An antibody Fv against a 2Fe-2S ferredoxin

The binder covers a surface of strands and proline-rich loops, dotted with acidic side chains, on the 2Fe-2S ferredoxin of Azovibrio restrictus. Every structure and every shift in binding described here is computed, and none has been checked by measurement.

Target: MFFFRKAPAHTVTVLPNPEVCPAGEVVPAMSGKSVVEILLDGDVEISHSCQMQCACTTCHIYVMEGEQFMTPMGAEEDRMLDQIQDRRRWSRLACQTVFEGGGDVVVEIRN

Starting design: VH: QVQLQESGPGLVKPSETLSVTCTVSGGSISNYYVVQGWIRQPPGKGLEWIGSIYHSGRTLYNPSLKSRVTISVDTSKNQFSLKLSSVTAADTAVYYCARPEMGLGGRSGSGREEYKDHWGQGTLVTVSS VL: DIQMTQSPSTLSASVGDSVTITCRASQSVSNYRAWYQQKPGKAPKLLIYKANNLQSGVPSRFSGSGSGTEFTLTISSLQPDDFATYYCQQHGRNYITFGQGTKLEIK

H: and L: mark the binder's heavy and light chains, numbered sequentially rather than by an antibody scheme; unprefixed residues belong to the target. Each step is compared with the baseline, the best design so far.

Problem: What does H:G103L + H:G106Y + L:H91M do to the starting design?

Solution: It brings a large predicted loss. In CDR-H3, H:Leu103 reaches Gly24 and Glu25, but its neighbour H:Met102 loses both, along with Thr13, suggesting that the added bulk displaces it. H:Tyr106 finds no lasting partner, while L:Met91 settles against Pro22 and Ala23. The baseline stays.

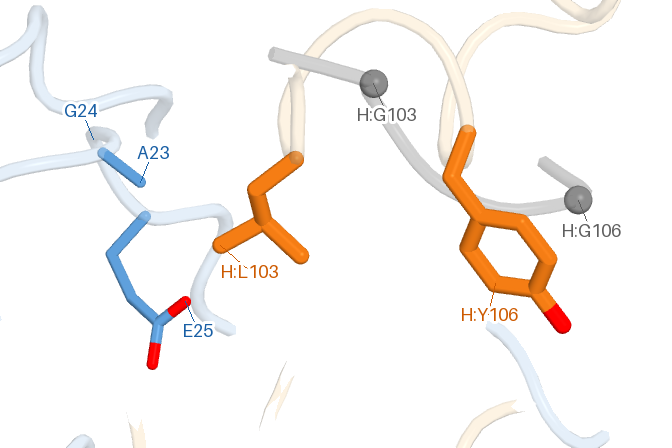
H:G103L and H:G106Y near Ala23, Gly24 and Glu25, with the old binder overlaid on the new pose, old side chains gray, new ones orange and target residues blue. Throughout, dashed lines are the polar contacts of just the one model drawn; the text counts only contacts that most of the models share.

Problem: How does H:M102L + H:G111P + H:E113A, all in CDR-H3, fare?

Solution: It ranks higher and becomes the baseline. H:Leu102 keeps only Gly24 of the methionine's partners, but previously idle positions engage: H:Pro111 meets Ala9 and Thr11, and H:Ala113 meets Glu25 and Val26. H:Tyr115 gains a hydrogen bond to the Gly24 backbone and L:Arg93 a salt bridge to Glu19, though H:Arg107 loses its polar links. Proline may stiffen the loop, and alanine may relieve repulsion near Glu25, but neither swap is tested alone.

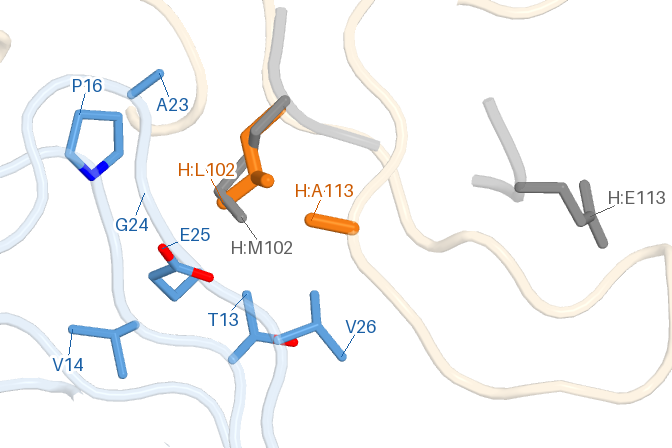
H:M102L and H:E113A with Thr13, Pro16 and the stretch from Ala23 to Val26.

Problem: What about H:V35I + L:R93K?

Solution: The ranking is essentially unchanged, and so is the baseline. In CDR-H1, isoleucine rests against Pro16 as valine does. In CDR-L3, lysine gives up the Glu19 salt bridge, which therefore looks dispensable.

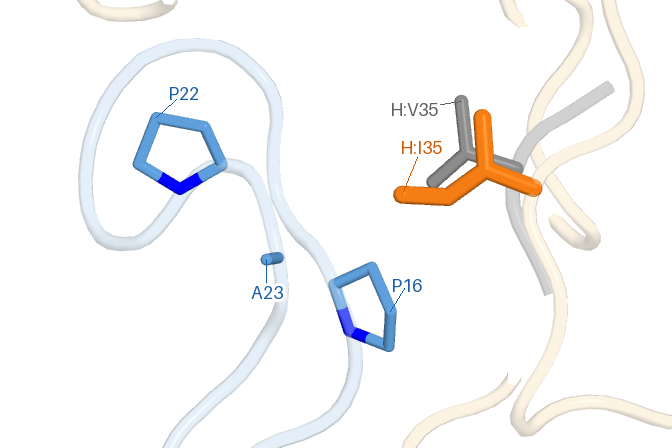
H:V35I beside Pro16, Pro22 and Ala23.

Problem: Where does H:Y33W + H:L104Y + H:Y115I lead?

Solution: To a large predicted loss, with no reliable binding arrangement. In the baseline, H:Tyr33 touches Leu15, H:Leu104 touches Val26, and H:Tyr115 covers Ala23 while bonding to Gly24. Isoleucine's side chain cannot hydrogen-bond, and the larger rings may crowd the site, but the blame cannot be divided.

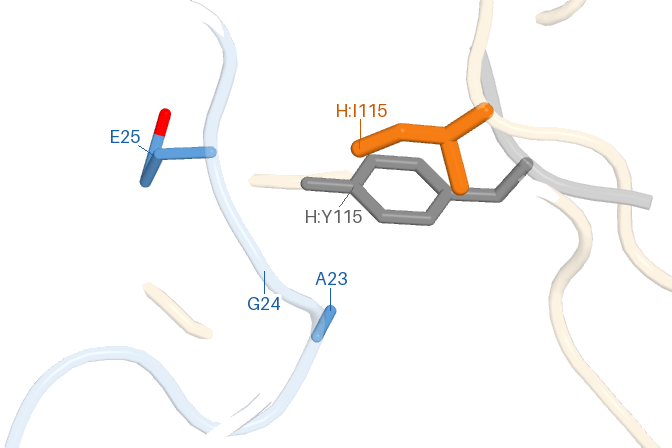
H:Y115I near Ala23, Gly24 and Glu25.

Problem: What follows from H:Y32E + L:N94G?

Solution: The design ranks far lower. H:Tyr32 lies against Leu15 and Met64 and hydrogen-bonds to Glu65; glutamate keeps none of this, plausibly because its charge suits neither greasy nor acidic neighbours. L:Gly94 makes a backbone hydrogen bond with Pro18, but CDR-H3 slips from Thr11 and H:Ala113 leaves Val26.

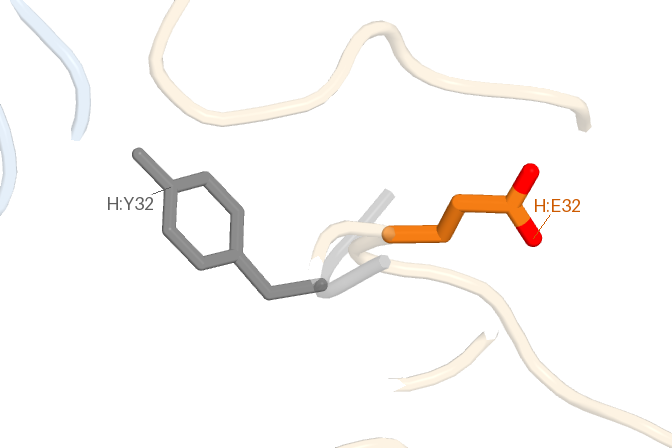
H:Y32E, with the old binder overlaid on the new pose and no target residue close enough to draw.

Problem: And H:L60F + L:R93E?

Solution: The predicted loss is large. In CDR-H2, phenylalanine retains leucine's contact with Pro18, while L:Glu93 abandons Glu19. Since lysine is tolerated there without a salt bridge, repulsion between glutamates is a likelier cause than the missing bridge, though the bulkier ring may contribute.

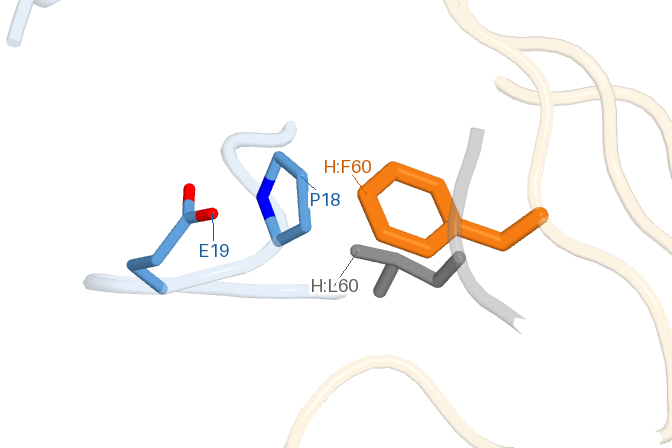
H:L60F beside Pro18 and Glu19.

Problem: What happens in CDR-H2 with H:H55N + H:R58F?

Solution: The variant ranks far lower and has no dependable placement. H:His55 only grazes Glu108, whereas H:Arg58 leans on Pro18 and pairs with Glu19. Removing that positive charge is the more obvious suspect.

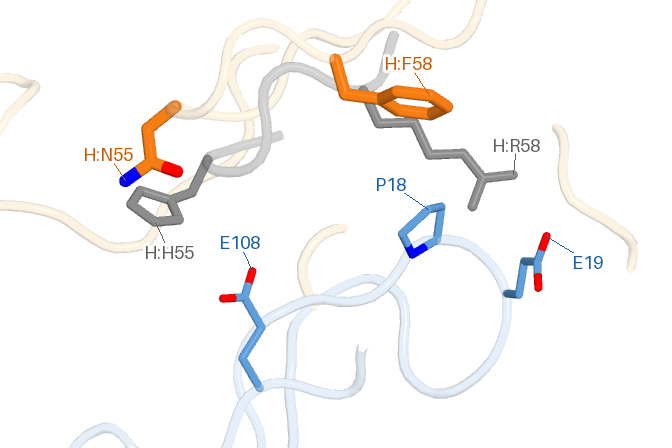
H:R58F and H:H55N near Pro18, Glu19 and Glu108, with the variant overlaid on the earlier pose.

Problem: How does H:Y32I + L:N31K compare?

Solution: It gives a predicted gain, and both swaps enter the baseline. H:Ile32 keeps Leu15 but releases Met64 and Glu65. In CDR-L1, where asparagine has no stable partner, L:Lys31 forms salt bridges with Glu25 and Asp43 and a hydrogen bond to the Asp43 backbone. A long, positive side chain seems well matched to these acids. H:Pro111 also reaches Pro28, and L:Asn94 bonds to Glu19.

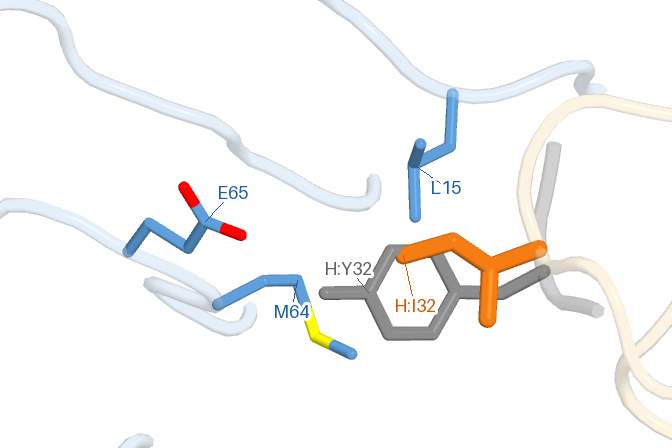
H:Y32I with Leu15, Met64 and Glu65.

Problem: What comes of H:Y54R + H:S108G + L:N94Y?

Solution: A large predicted loss, with the binder in a different pose. H:Tyr54 spans Pro16, Asn17 and Pro18 and bonds to the Pro22 backbone; arginine instead turns up by Gln53, Cys54, Ala55 and Glu76. L:Tyr94 moves to the region of Ser34 and Glu37, and H:Gly108 drops serine's faint touch on Phe2. Rings stack well against proline, so H:Tyr54 may anchor the original pose.

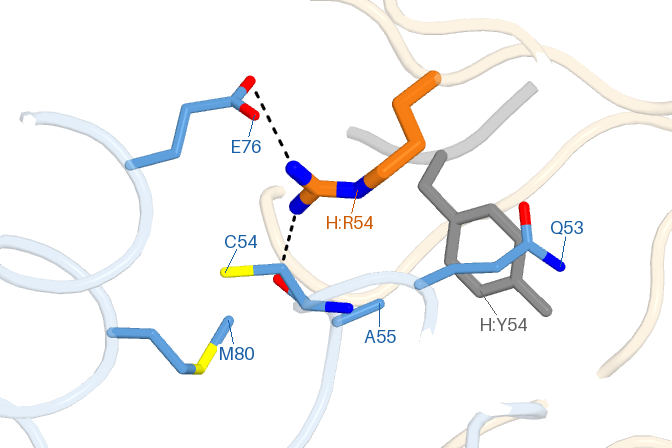
H:Y54R among Gln53, Cys54, Ala55 and Glu76, with the old binder overlaid on the new pose.

Problem: What is the effect of H:I32Y + H:R58S + H:Y115R?

Solution: This combination ranks lower. H:Tyr32 recovers Met64 and Glu65, but H:Ser58 loses Pro18 and Glu19, and H:Arg115 merely brushes Ala23 without bonding to Gly24. L:Arg93 and L:Asn94 also lose their bonds to Glu19. These losses apparently outweigh the recovery.

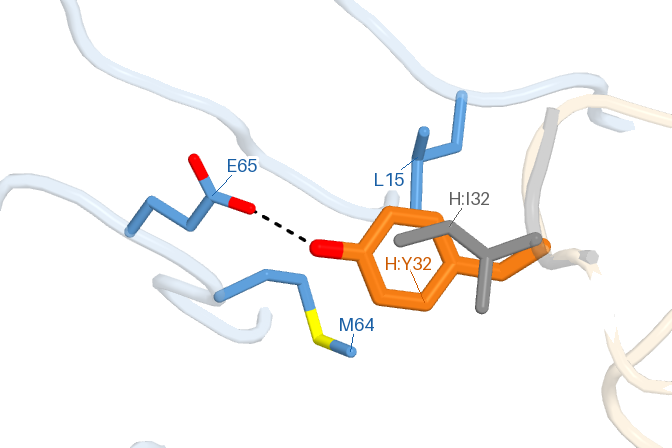
H:I32Y with Leu15, Met64 and Glu65.

Problem: How does the design respond to H:H55Y + H:S56V?

Solution: It ranks far lower. Glancing CDR-H2 contacts with Glu108 and Arg110 disappear, as does the L:Arg93 bridge to Glu19. Such small changes do not explain so large a drop.

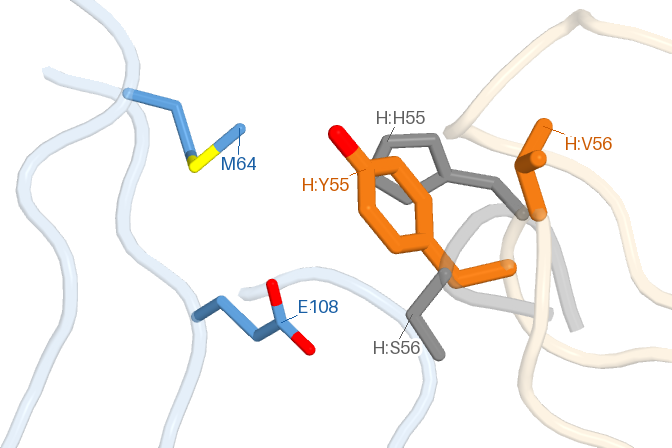
H:S56V and H:H55Y near Met64 and Glu108, with the old binder overlaid on the new pose.

Problem: What does H:G106Y + L:R93K yield?

Solution: A predicted gain, making this the baseline. H:Tyr106 just reaches Pro8, L:Lys93 trades the salt bridge for light contact with Pro18 and Glu19, and L:Asn94 gains a backbone hydrogen bond with Pro18. That bond may help, but the contacts explain little. Both swaps appear earlier without a gain, so context seems to matter.

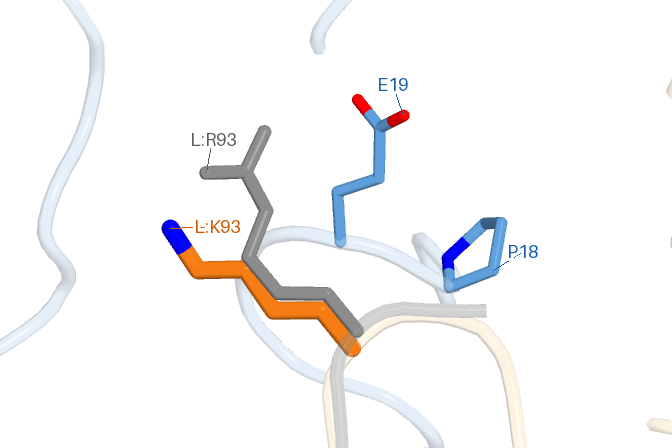
L:R93K beside Pro18 and Glu19.

Problem: What about H:L60V + L:K31R?

Solution: There is no clear predicted change, and the baseline holds. Valine still touches Pro18. Arginine keeps the Glu25 bridge and the bond to the Asp43 backbone, but lies against Asp43 without a salt bridge. Either positive residue appears to serve.

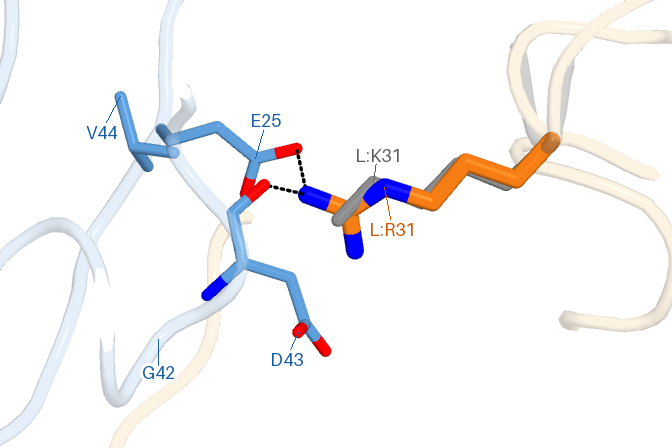
L:K31R with Glu25, Gly42, Asp43 and Val44.

Problem: How does H:L102A + L:Y32Q turn out?

Solution: As a large predicted loss, with no trustworthy pose. H:Leu102 covers Gly24 and Glu25, while L:Tyr32 lies along Cys21 and Pro22 and hydrogen-bonds to Glu25. Smaller side chains probably leave this central loop poorly covered.

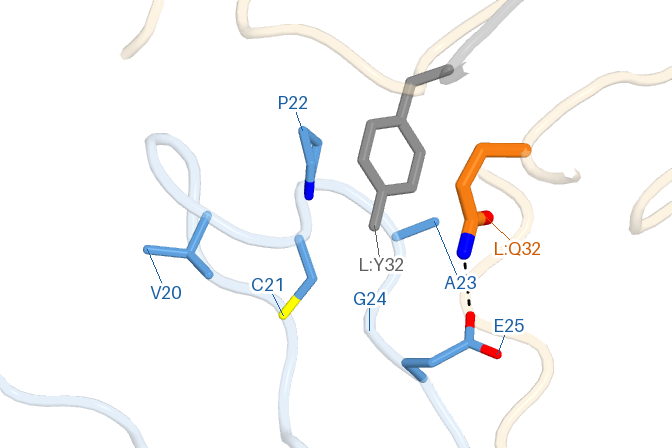
L:Y32Q alongside the stretch from Val20 to Glu25.

The best design carries H:Y32I + H:M102L + H:G106Y + H:G111P + H:E113A + L:N31K + L:R93K. It ranks far higher than the start, and its interface is predicted with confidence.

Final design: VH: QVQLQESGPGLVKPSETLSVTCTVSGGSISNIYVVQGWIRQPPGKGLEWIGSIYHSGRTLYNPSLKSRVTISVDTSKNQFSLKLSSVTAADTAVYYCARPELGLGYRSGSPRAEYKDHWGQGTLVTVSS VL: DIQMTQSPSTLSASVGDSVTITCRASQSVSKYRAWYQQKPGKAPKLLIYKANNLQSGVPSRFSGSGSGTEFTLTISSLQPDDFATYYCQQHGKNYITFGQGTKLEIK

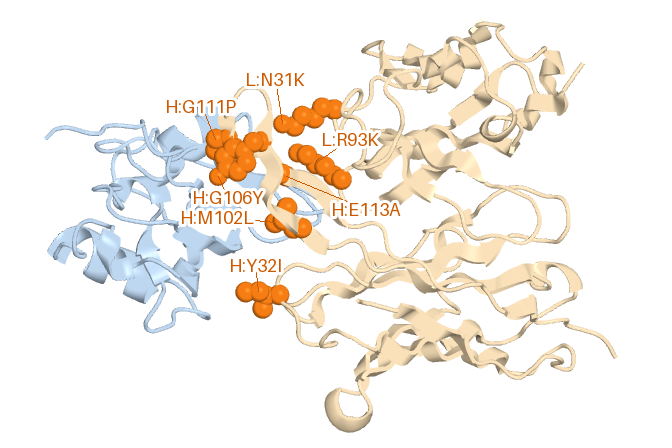
The final complex, target pale blue and binder pale orange, with side chains that differ from the start as orange spheres.

What does this target want? The predictions favor a binder that wraps the stretch from Leu15 to Val26, with tyrosines at H:33, H:54, H:115 and L:32 providing flat surfaces and, at the last three, hydrogen bonds. Aliphatic side chains suit H:32 at Leu15, H:35 at Pro16, H:60 at Pro18 and H:102 at Gly24, with compact H:Pro111 and H:Ala113 against the strands. Positive charges belong opposite the acids: H:Arg58 at Glu19, L:Lys50 at Glu25, and lysine or arginine at L:31 between Glu25 and Asp43.

The predictions disfavor acids at H:32 and L:93, added bulk at H:103, and replacing H:His55, H:Arg58 or those four tyrosines. Because the swaps come in groups, each of these preferences remains an inference.